# Mutating a minibinder against A-type ATP synthase subunit D

The target is A-type ATP synthase subunit D from Desulfurococcus sp.

Target sequence: MAELLNVKPTRMELLNLKRRIQLAKKGHKLLKDKQDALVMEFFTIYDEALQLRRELNLKMKEAFEALQMAEIDVGTLRLKEISLSVKPNREVEIRKRNVMAVPVPLIEAESFKRNAGERGYAFVSSSAKVDLVAEKFEEVLDLAVRLAEVEETLKRLAREIEVTKRRVNALEYIIIPRMEATVKFIKQRLDEMERENFFRLKRVKALIEARGGS

Starting binder: SSISDRGLALVAELFGMQLIDAERRGDPELAQQPRIAIHFLAQFGSPELRRRAQDFLRDPTPDNLRRLYGEESMEDAEPIRRVASDFRRH

Folding the sequences together gives this model.
Amino acid sequence: MAELLNVKPTRMELLNLKRRIQLAKKGHKLLKDKQDALVMEFFTIYDEALQLRRELNLKMKEAFEALQMAEIDVGTLRLKEISLSVKPNREVEIRKRNVMAVPVPLIEAESFKRNAGERGYAFVSSSAKVDLVAEKFEEVLDLAVRLAEVEETLKRLAREIEVTKRRVNALEYIIIPRMEATVKFIKQRLDEMERENFFRLKRVKALIEARGGS
Amino acid sequence: SSISDRGLALVAELFGMQLIDAERRGDPELAQQPRIAIHFLAQFGSPELRRRAQDFLRDPTPDNLRRLYGEESMEDAEPIRRVASDFRRH
């Protein structure tokens, strides 16, 4: 049995509590609709994240294979020297946008892909395989940044879904049942009080009539 | 930016794990490629990420790998897993 609210058993309090129940039920429906919409968007983006993870894994394997081929071609020491000469790529600009009123990151940047001259290692590169390594890692970086954006969006949506779920559950299993049980209790108490008052008035009337007959 | 560093850290985790495994096996030939890959990736990151990458390459332990990609990244994925589990599509 749900715990009862501590309210006076009056007609005014009964009416006020019934109004609160209707407001709570409307709030419950709005939160449930919000939860459903958020969950739909979450799984749409979740499927995108799974696809991006598969693409990233494939590109990382390609990058590793390119690195192995370049190491064979130019040797480990030379490859390390070239890697030390690689210029920093451009920084990523991060803005915010709203998904279902949840602020999420929007990454705005051109691709990290560069021409050989932009990468910083010697203009007369020792091997086309070194150029391929740089190209593959730049592709990996593009995917990794996009995956980070998508995963941050998922994290923020997941947290809002959990907050909404707690609110829905509190209304559904605790707050509304407590108010409904209290309405039932107050209604029963008021009906008992009315029956008692009616019985008392009937006795008073009988006494008055007995005196008047006399 | 912390988002770009997180993206780079996700990629570096794979090569970092490969490096740790190669060091455990005592195979320096196997270790060289992950070292170079992490070095390349770190050049795209912030100066702080580059410093953490150098620390890891100098001493490739699981603790230093966690410092490279951030222990919070794994805890950050927990809400995603809970929602995916709680709201099954069937």

Nothing here was measured: every structure and outcome is a computed prediction.

## The helical contact surfaces

With the starting binder as the template, the first variant combines Q32L and I80M. Gln32 only grazes target Glu71 and Thr76, while Ile80, on helix 5, sits against target Phe42, Tyr46, Leu154 and Lys155. This binder is predicted to underperform the template and is dropped. It cannot be placed reliably on the target, so there are no contacts to show which mutation is responsible.

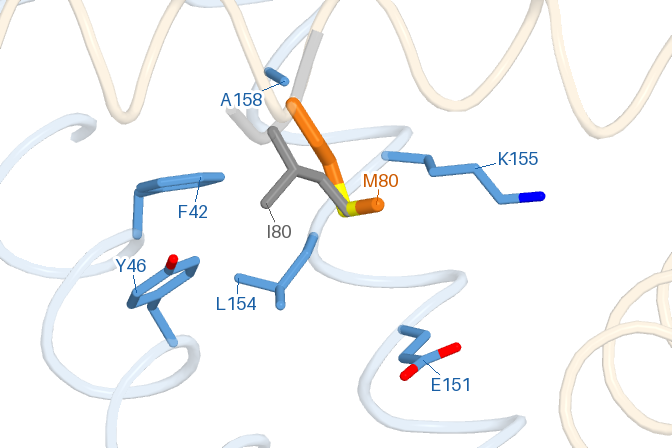
I80M beside target Phe42, Tyr46 and Leu154, with the old side chain gray, the new one orange and target residues blue. Throughout, dashed lines are the polar contacts of just the one model drawn; only those that persist from model to model count as bonds in the text.

V11I changes a helix 1 valine nestled among target Leu56, Met60 and Val140. The mutation slightly decreases predicted affinity, so Val11 stays. The pocket may lack room for another carbon, though with no dependable model of the complex that is a guess.

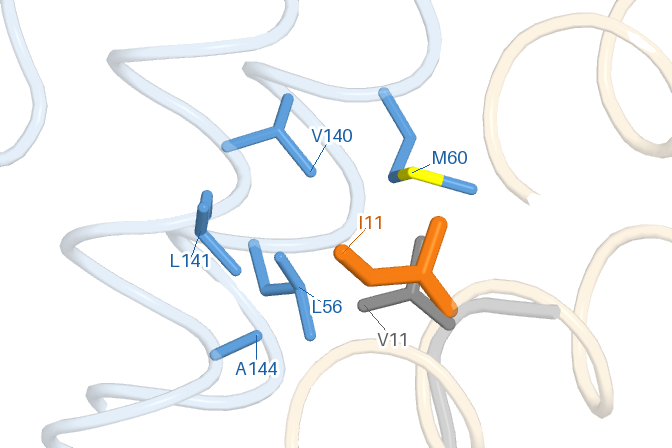
V11I with target Leu56, Met60 and Val140.

On helix 2, Q33K comes with I36Y. Gln33 touches target Phe64 and hydrogen-bonds to Gln68 and Glu71, and Ile36 lies against target Leu67 and Leu79. Given both mutations, the binder will likely bind no differently, and the template stands. Lys33 retains only target Phe64, while Tyr36 reaches target Glu71, Thr76 and Lys80. New packing may offset the lost hydrogen bonds.

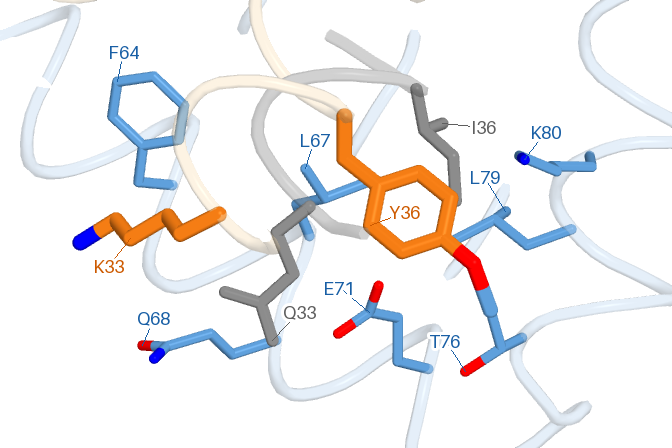
Q33K and I36Y among target Phe64, Leu67, Glu71, Thr76 and Lys80.

F87Y adds a hydroxyl to a helix 5 ring that contacts target Gln35, Val39, Phe43, Ile161 and Lys165. The computed verdict is neutral, and Phe87 stays. Tyr87 hydrogen-bonds to target Gln35 but leaves Lys165. A hydrogen bond that replaces one to water often adds little, which may apply here.

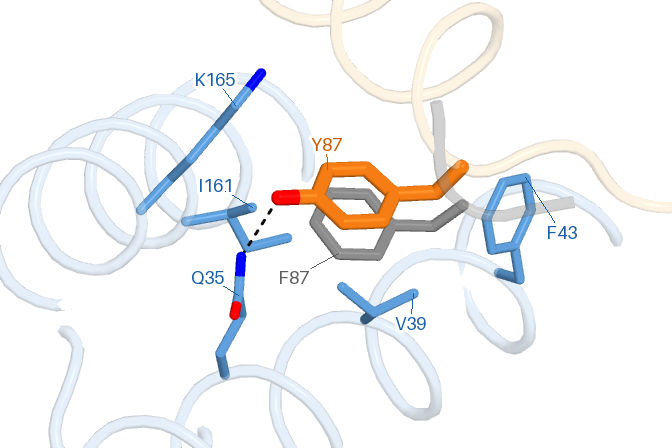
F87Y with target Gln35, Val39, Phe43, Ile161 and Lys165.

Next are Q33Y and R89F. Gln33 supplies those hydrogen bonds to target Gln68 and Glu71, whereas Arg89, in the binder's tail, has no lasting partner. The variant is predicted to perform like the template and is not adopted. Its position on the target is too uncertain for a structural explanation.

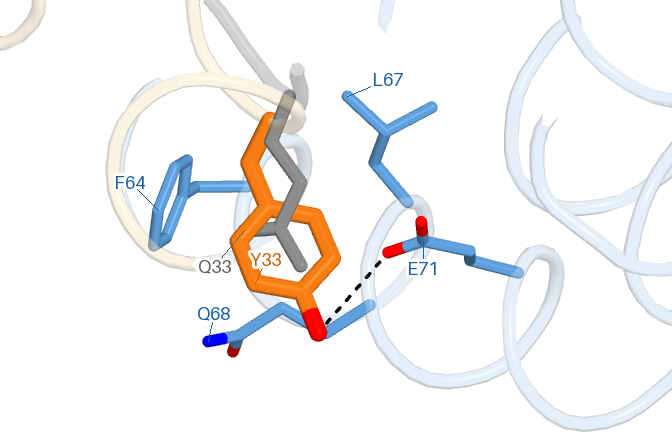
Q33Y near target Phe64, Gln68 and Glu71.

P79I replaces a helix 5 proline that rests on target Arg159. The change increases predicted affinity, and this variant becomes the template. Ile79 touches target Ala158 as well as Arg159, and binder Ala84 picks up target Phe42. The likely benefit is more buried nonpolar surface, perhaps with a steadier helix, since isoleucine has the backbone NH that proline lacks.

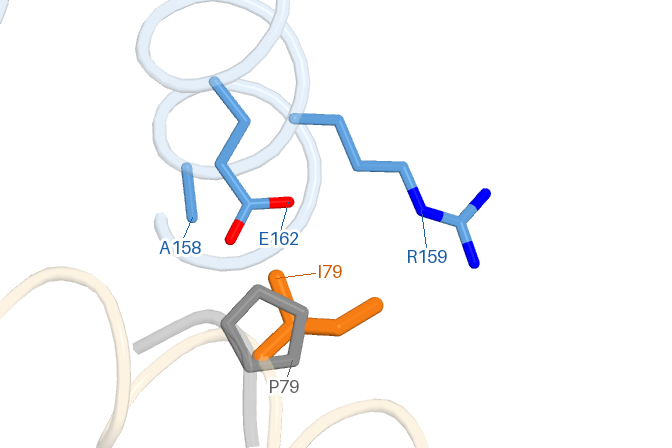
P79I with target Ala158, Arg159 and Glu162.

## Aromatic contacts and nonpolar patches

F15Y and F44Y go in together. On helix 1, Phe15 contacts target Met60, Phe64 and Phe137; on helix 2, Phe44 contacts target Val86, Asn89, Glu138 and Leu141. With both tyrosines the binder is expected to bind better, and both join the template.

Tyr15 keeps its neighbors and hydrogen-bonds to the backbone of target Met60. Tyr44 meets target Phe112 and hydrogen-bonds to Arg114 and Glu138. Each ring seems to preserve most of its packing while finding a partner for its hydroxyl, but their contributions cannot be separated.

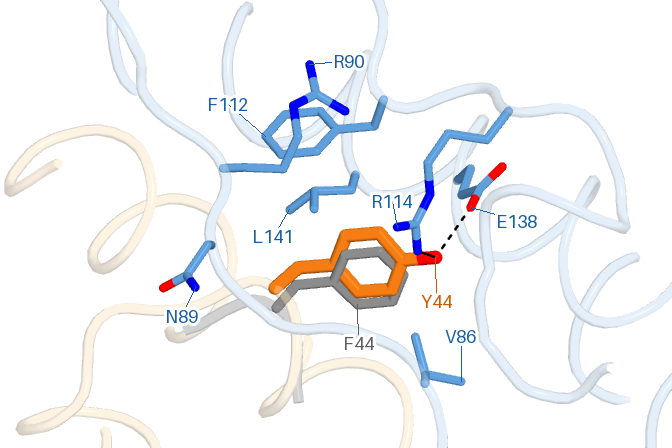
F44Y among target Val86, Phe112, Arg114, Glu138 and Leu141.

G7I and V83F enlarge residues on helices 1 and 5. Gly7 just brushes target Ala144, Val145 and Ala148, and Val83 sits among target Phe42, Ala158, Ile161 and Glu162. The predicted verdict is a large loss, so neither is kept. Ile7 presses on target Ala144 and Val145, Phe83 finds no new partners, and binder Ile3 loses target Pro105, Ile107 and Ala148. Extra bulk at either site may stop the helices from seating closely.

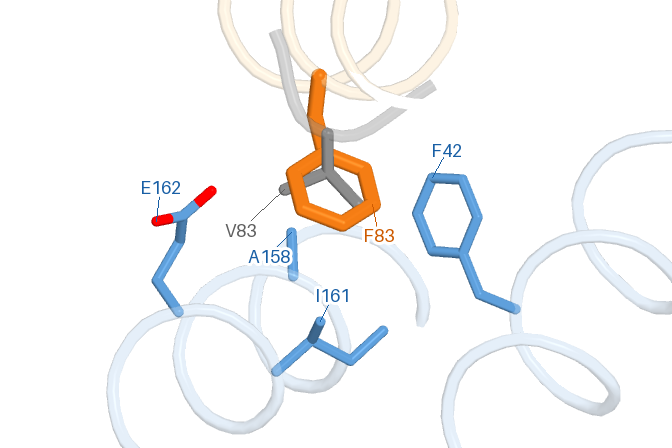
V83F with target Phe42, Ala158, Ile161 and Glu162.

F87Y returns alongside D55E. Asp55, on helix 3, makes no consistent target contact, and Phe87 now touches target Gln35, Val39, Phe43 and Ile161. In the prediction this binder matches the template, which is retained. Glu55 also stays clear of the target, and Tyr87 again bonds to target Gln35 without evident benefit.

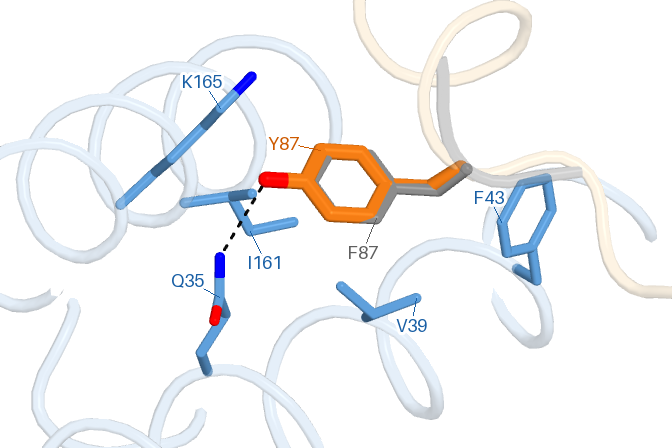
F87Y beside target Gln35, Val39, Phe43 and Ile161.

Another variant pairs I79M with R88F. Ile79 lies on target Ala158 and Arg159, and Arg88, in the binder's tail, hydrogen-bonds to target Tyr46. Together the changes decrease predicted affinity and are discarded. Met79 extends to target Lys155 and Glu162, but Phe88 gives up the hydrogen bond and hardly reaches target Phe43. Binder Tyr15 also loses its bond to the target backbone. The cost could lie in these lost bonds or in methionine's flexibility.

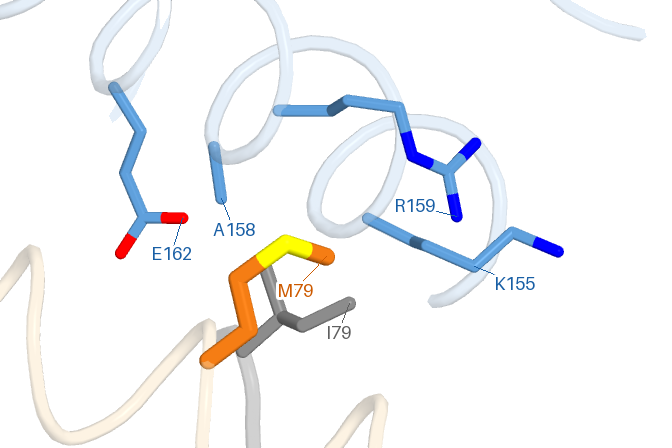
I79M with target Lys155, Ala158, Arg159 and Glu162.

L8I reshapes a helix 1 side chain that leans on target Leu141. Given this mutation, the binder is predicted to bind better, so Ile8 enters the template. It touches the same leucine, while distant binder Asp76 gains a salt bridge to target Arg159. Isoleucine's branching may fit more snugly, but the local contacts don't explain the gain.

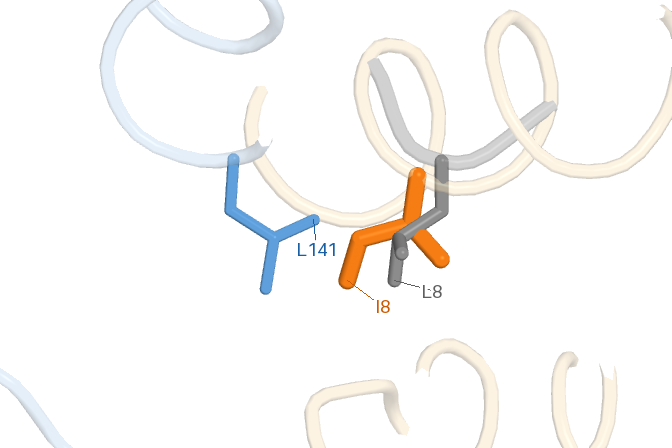
L8I against target Leu141.

## Helix 5 and the tail

D76W replaces a helix 5 aspartate that forms salt bridges with target Lys155 and Arg159 but sits near the like charge of target Glu152. The computed verdict is a loss, and the template is unchanged. Trp76 lies against target Glu151 and Lys155, and binder Ile79 slips off target Arg159. A bulky ring is probably poor compensation for salt bridges on such a charged surface.

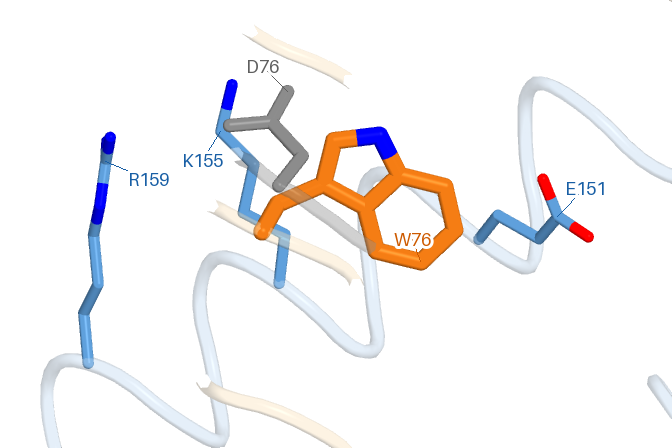
D76W with target Glu151, Lys155 and Arg159.

R89L alters the tail arginine, which has no stable hold on the target. The resulting binder is predicted to do about as well as the template and is set aside. Leu89 finds no steady partner either, suggesting that this position lies outside the interface.

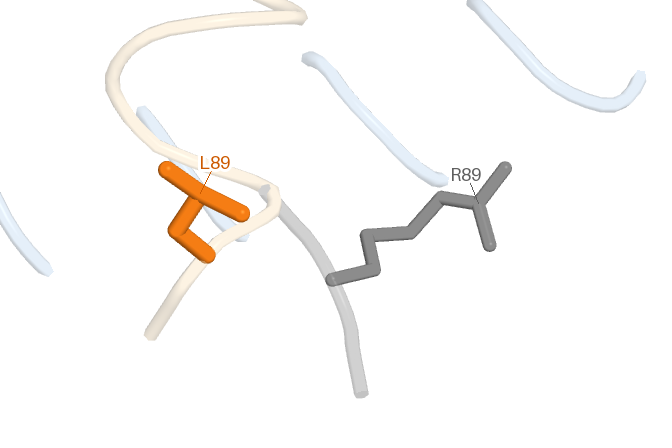
R89L, with the old binder laid onto the new pose and no target residue near enough to draw.

D76T is then combined with F87Y. Asp76 sits among target Glu152, Lys155 and Arg159, and Phe87 contacts target Gln35, Val39, Phe43, Ile161 and Lys165. The pair increases predicted affinity and is carried forward.

Thr76 touches target Glu151 and Lys155, and Tyr87 bonds to target Gln35. Binder Glu72 takes over the salt bridge to target Lys155, though it too approaches Glu152. The earlier neutral results for F87Y point toward Thr76, but D76T is never tested alone. Tryptophan also removes the charge at 76, so any advantage of threonine probably involves its small, polar side chain.

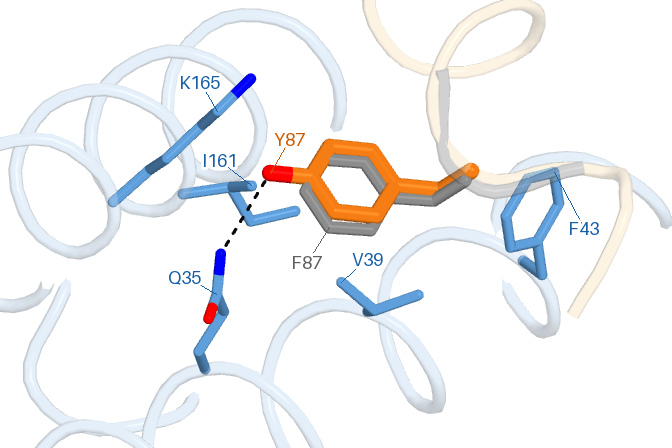
F87Y near target Gln35, Phe43, Ile161 and Lys165.

## The faces of helices 1 and 2

L10F and Y15L both fall on helix 1. Leu10 touches target Leu147, while Tyr15 contacts target Met60, Phe64 and Phe137 and bonds to the Met60 backbone. With these mutations the binder is expected to bind much as before, so the template stands. Phe10 adds target Arg53 and Leu56, and Leu15 loses the hydrogen bond and target Phe137. The effects may cancel, or the Tyr15 bond may matter little.

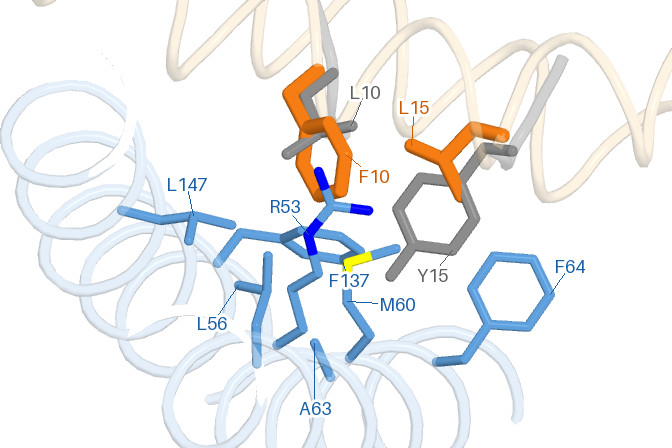
L10F and Y15L with target Arg53, Leu56, Met60, Phe64, Phe137 and Leu147.

Q32E puts a charge on helix 2, where Gln32 now touches target Thr76 and hydrogen-bonds to Lys80. The predicted verdict is neutral, and Gln32 stays. Glu32 keeps the same partners, turning the hydrogen bond into a salt bridge. The cost of stripping water from the charge may cancel the added attraction.

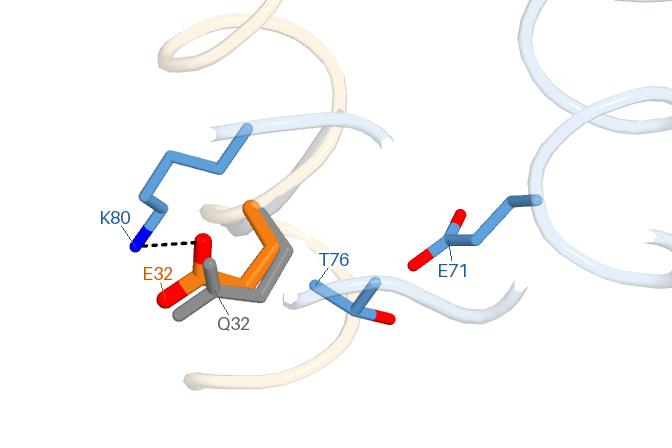
Q32E with target Glu71, Thr76 and Lys80.

A37Y replaces a helix 2 alanine that sits against target Phe137. This binder is predicted to fall far short of the template and is rejected. Tyr37 lies on target Phe64 and Leu67 instead, and binder Tyr15 loses both its packing and its hydrogen bond with target Met60. The ring probably cannot fit in alanine's space and disturbs the neighboring helix.

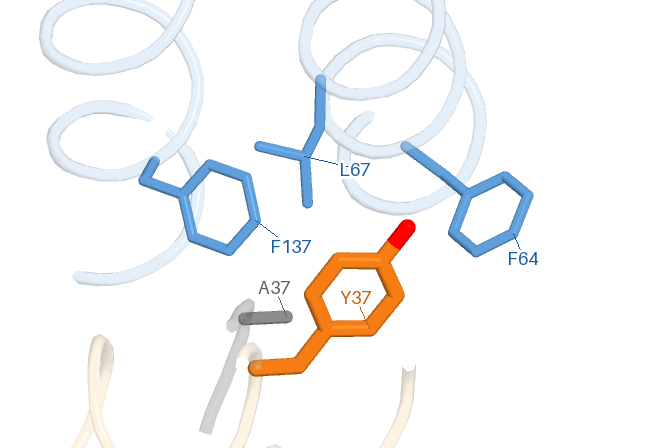
A37Y among target Phe64, Leu67 and Phe137.

## The whole interface

The best design carries L8I, F15Y, F44Y, D76T, P79I and F87Y. It is predicted to be far better than the start, and its interface is modelled with confidence.

Final binder: SSISDRGIALVAELYGMQLIDAERRGDPELAQQPRIAIHFLAQYGSPELRRRAQDFLRDPTPDNLRRLYGEESMETAEIIRRVASDYRRH

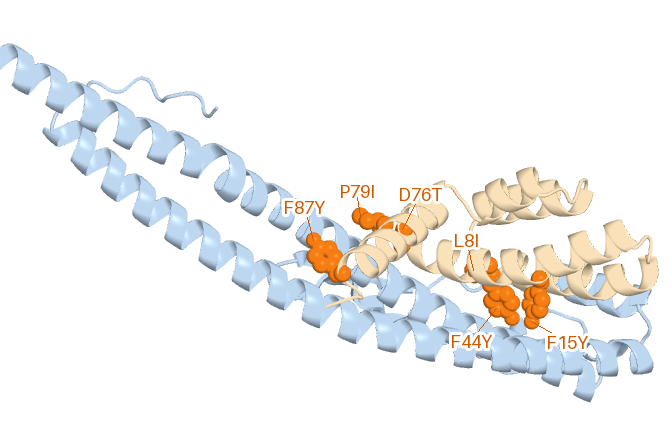
The final complex, with the target pale blue, the binder pale orange and side chains that differ from the start as orange spheres.

The predictions favor closely fitted nonpolar side chains along three binder helices. On helix 1, Ile8 meets target Leu141, and Val11 sits among target Leu56, Met60 and Val140. On helix 2, Ala37, Phe40 and Leu41 gather around target Phe137. On helix 5, Ile79, Ile80, Val83 and a ring at 87 cover the surface around target Phe42, Phe43, Tyr46, Ala158 and Ile161. The isoleucines at 8 and 79 have the clearest support, since each improves the prediction alone.

Where polar partners are within reach, the predictions favor tyrosines at binder positions 15 and 44 as a pair, and a small, polar Thr76 together with Tyr87. A new hydrogen bond or salt bridge does not guarantee a predicted gain, as F87Y alone and Q32E show, and the changes tried at binder positions 55 and 89 appear to offer little.

The main thing to avoid is bulk where the binder already fits closely. Tyrosine at 37 and the combination of Ile7 and Phe83 bring the largest predicted losses, tryptophan at 76 is unfavorable, and even isoleucine at 11 costs a little.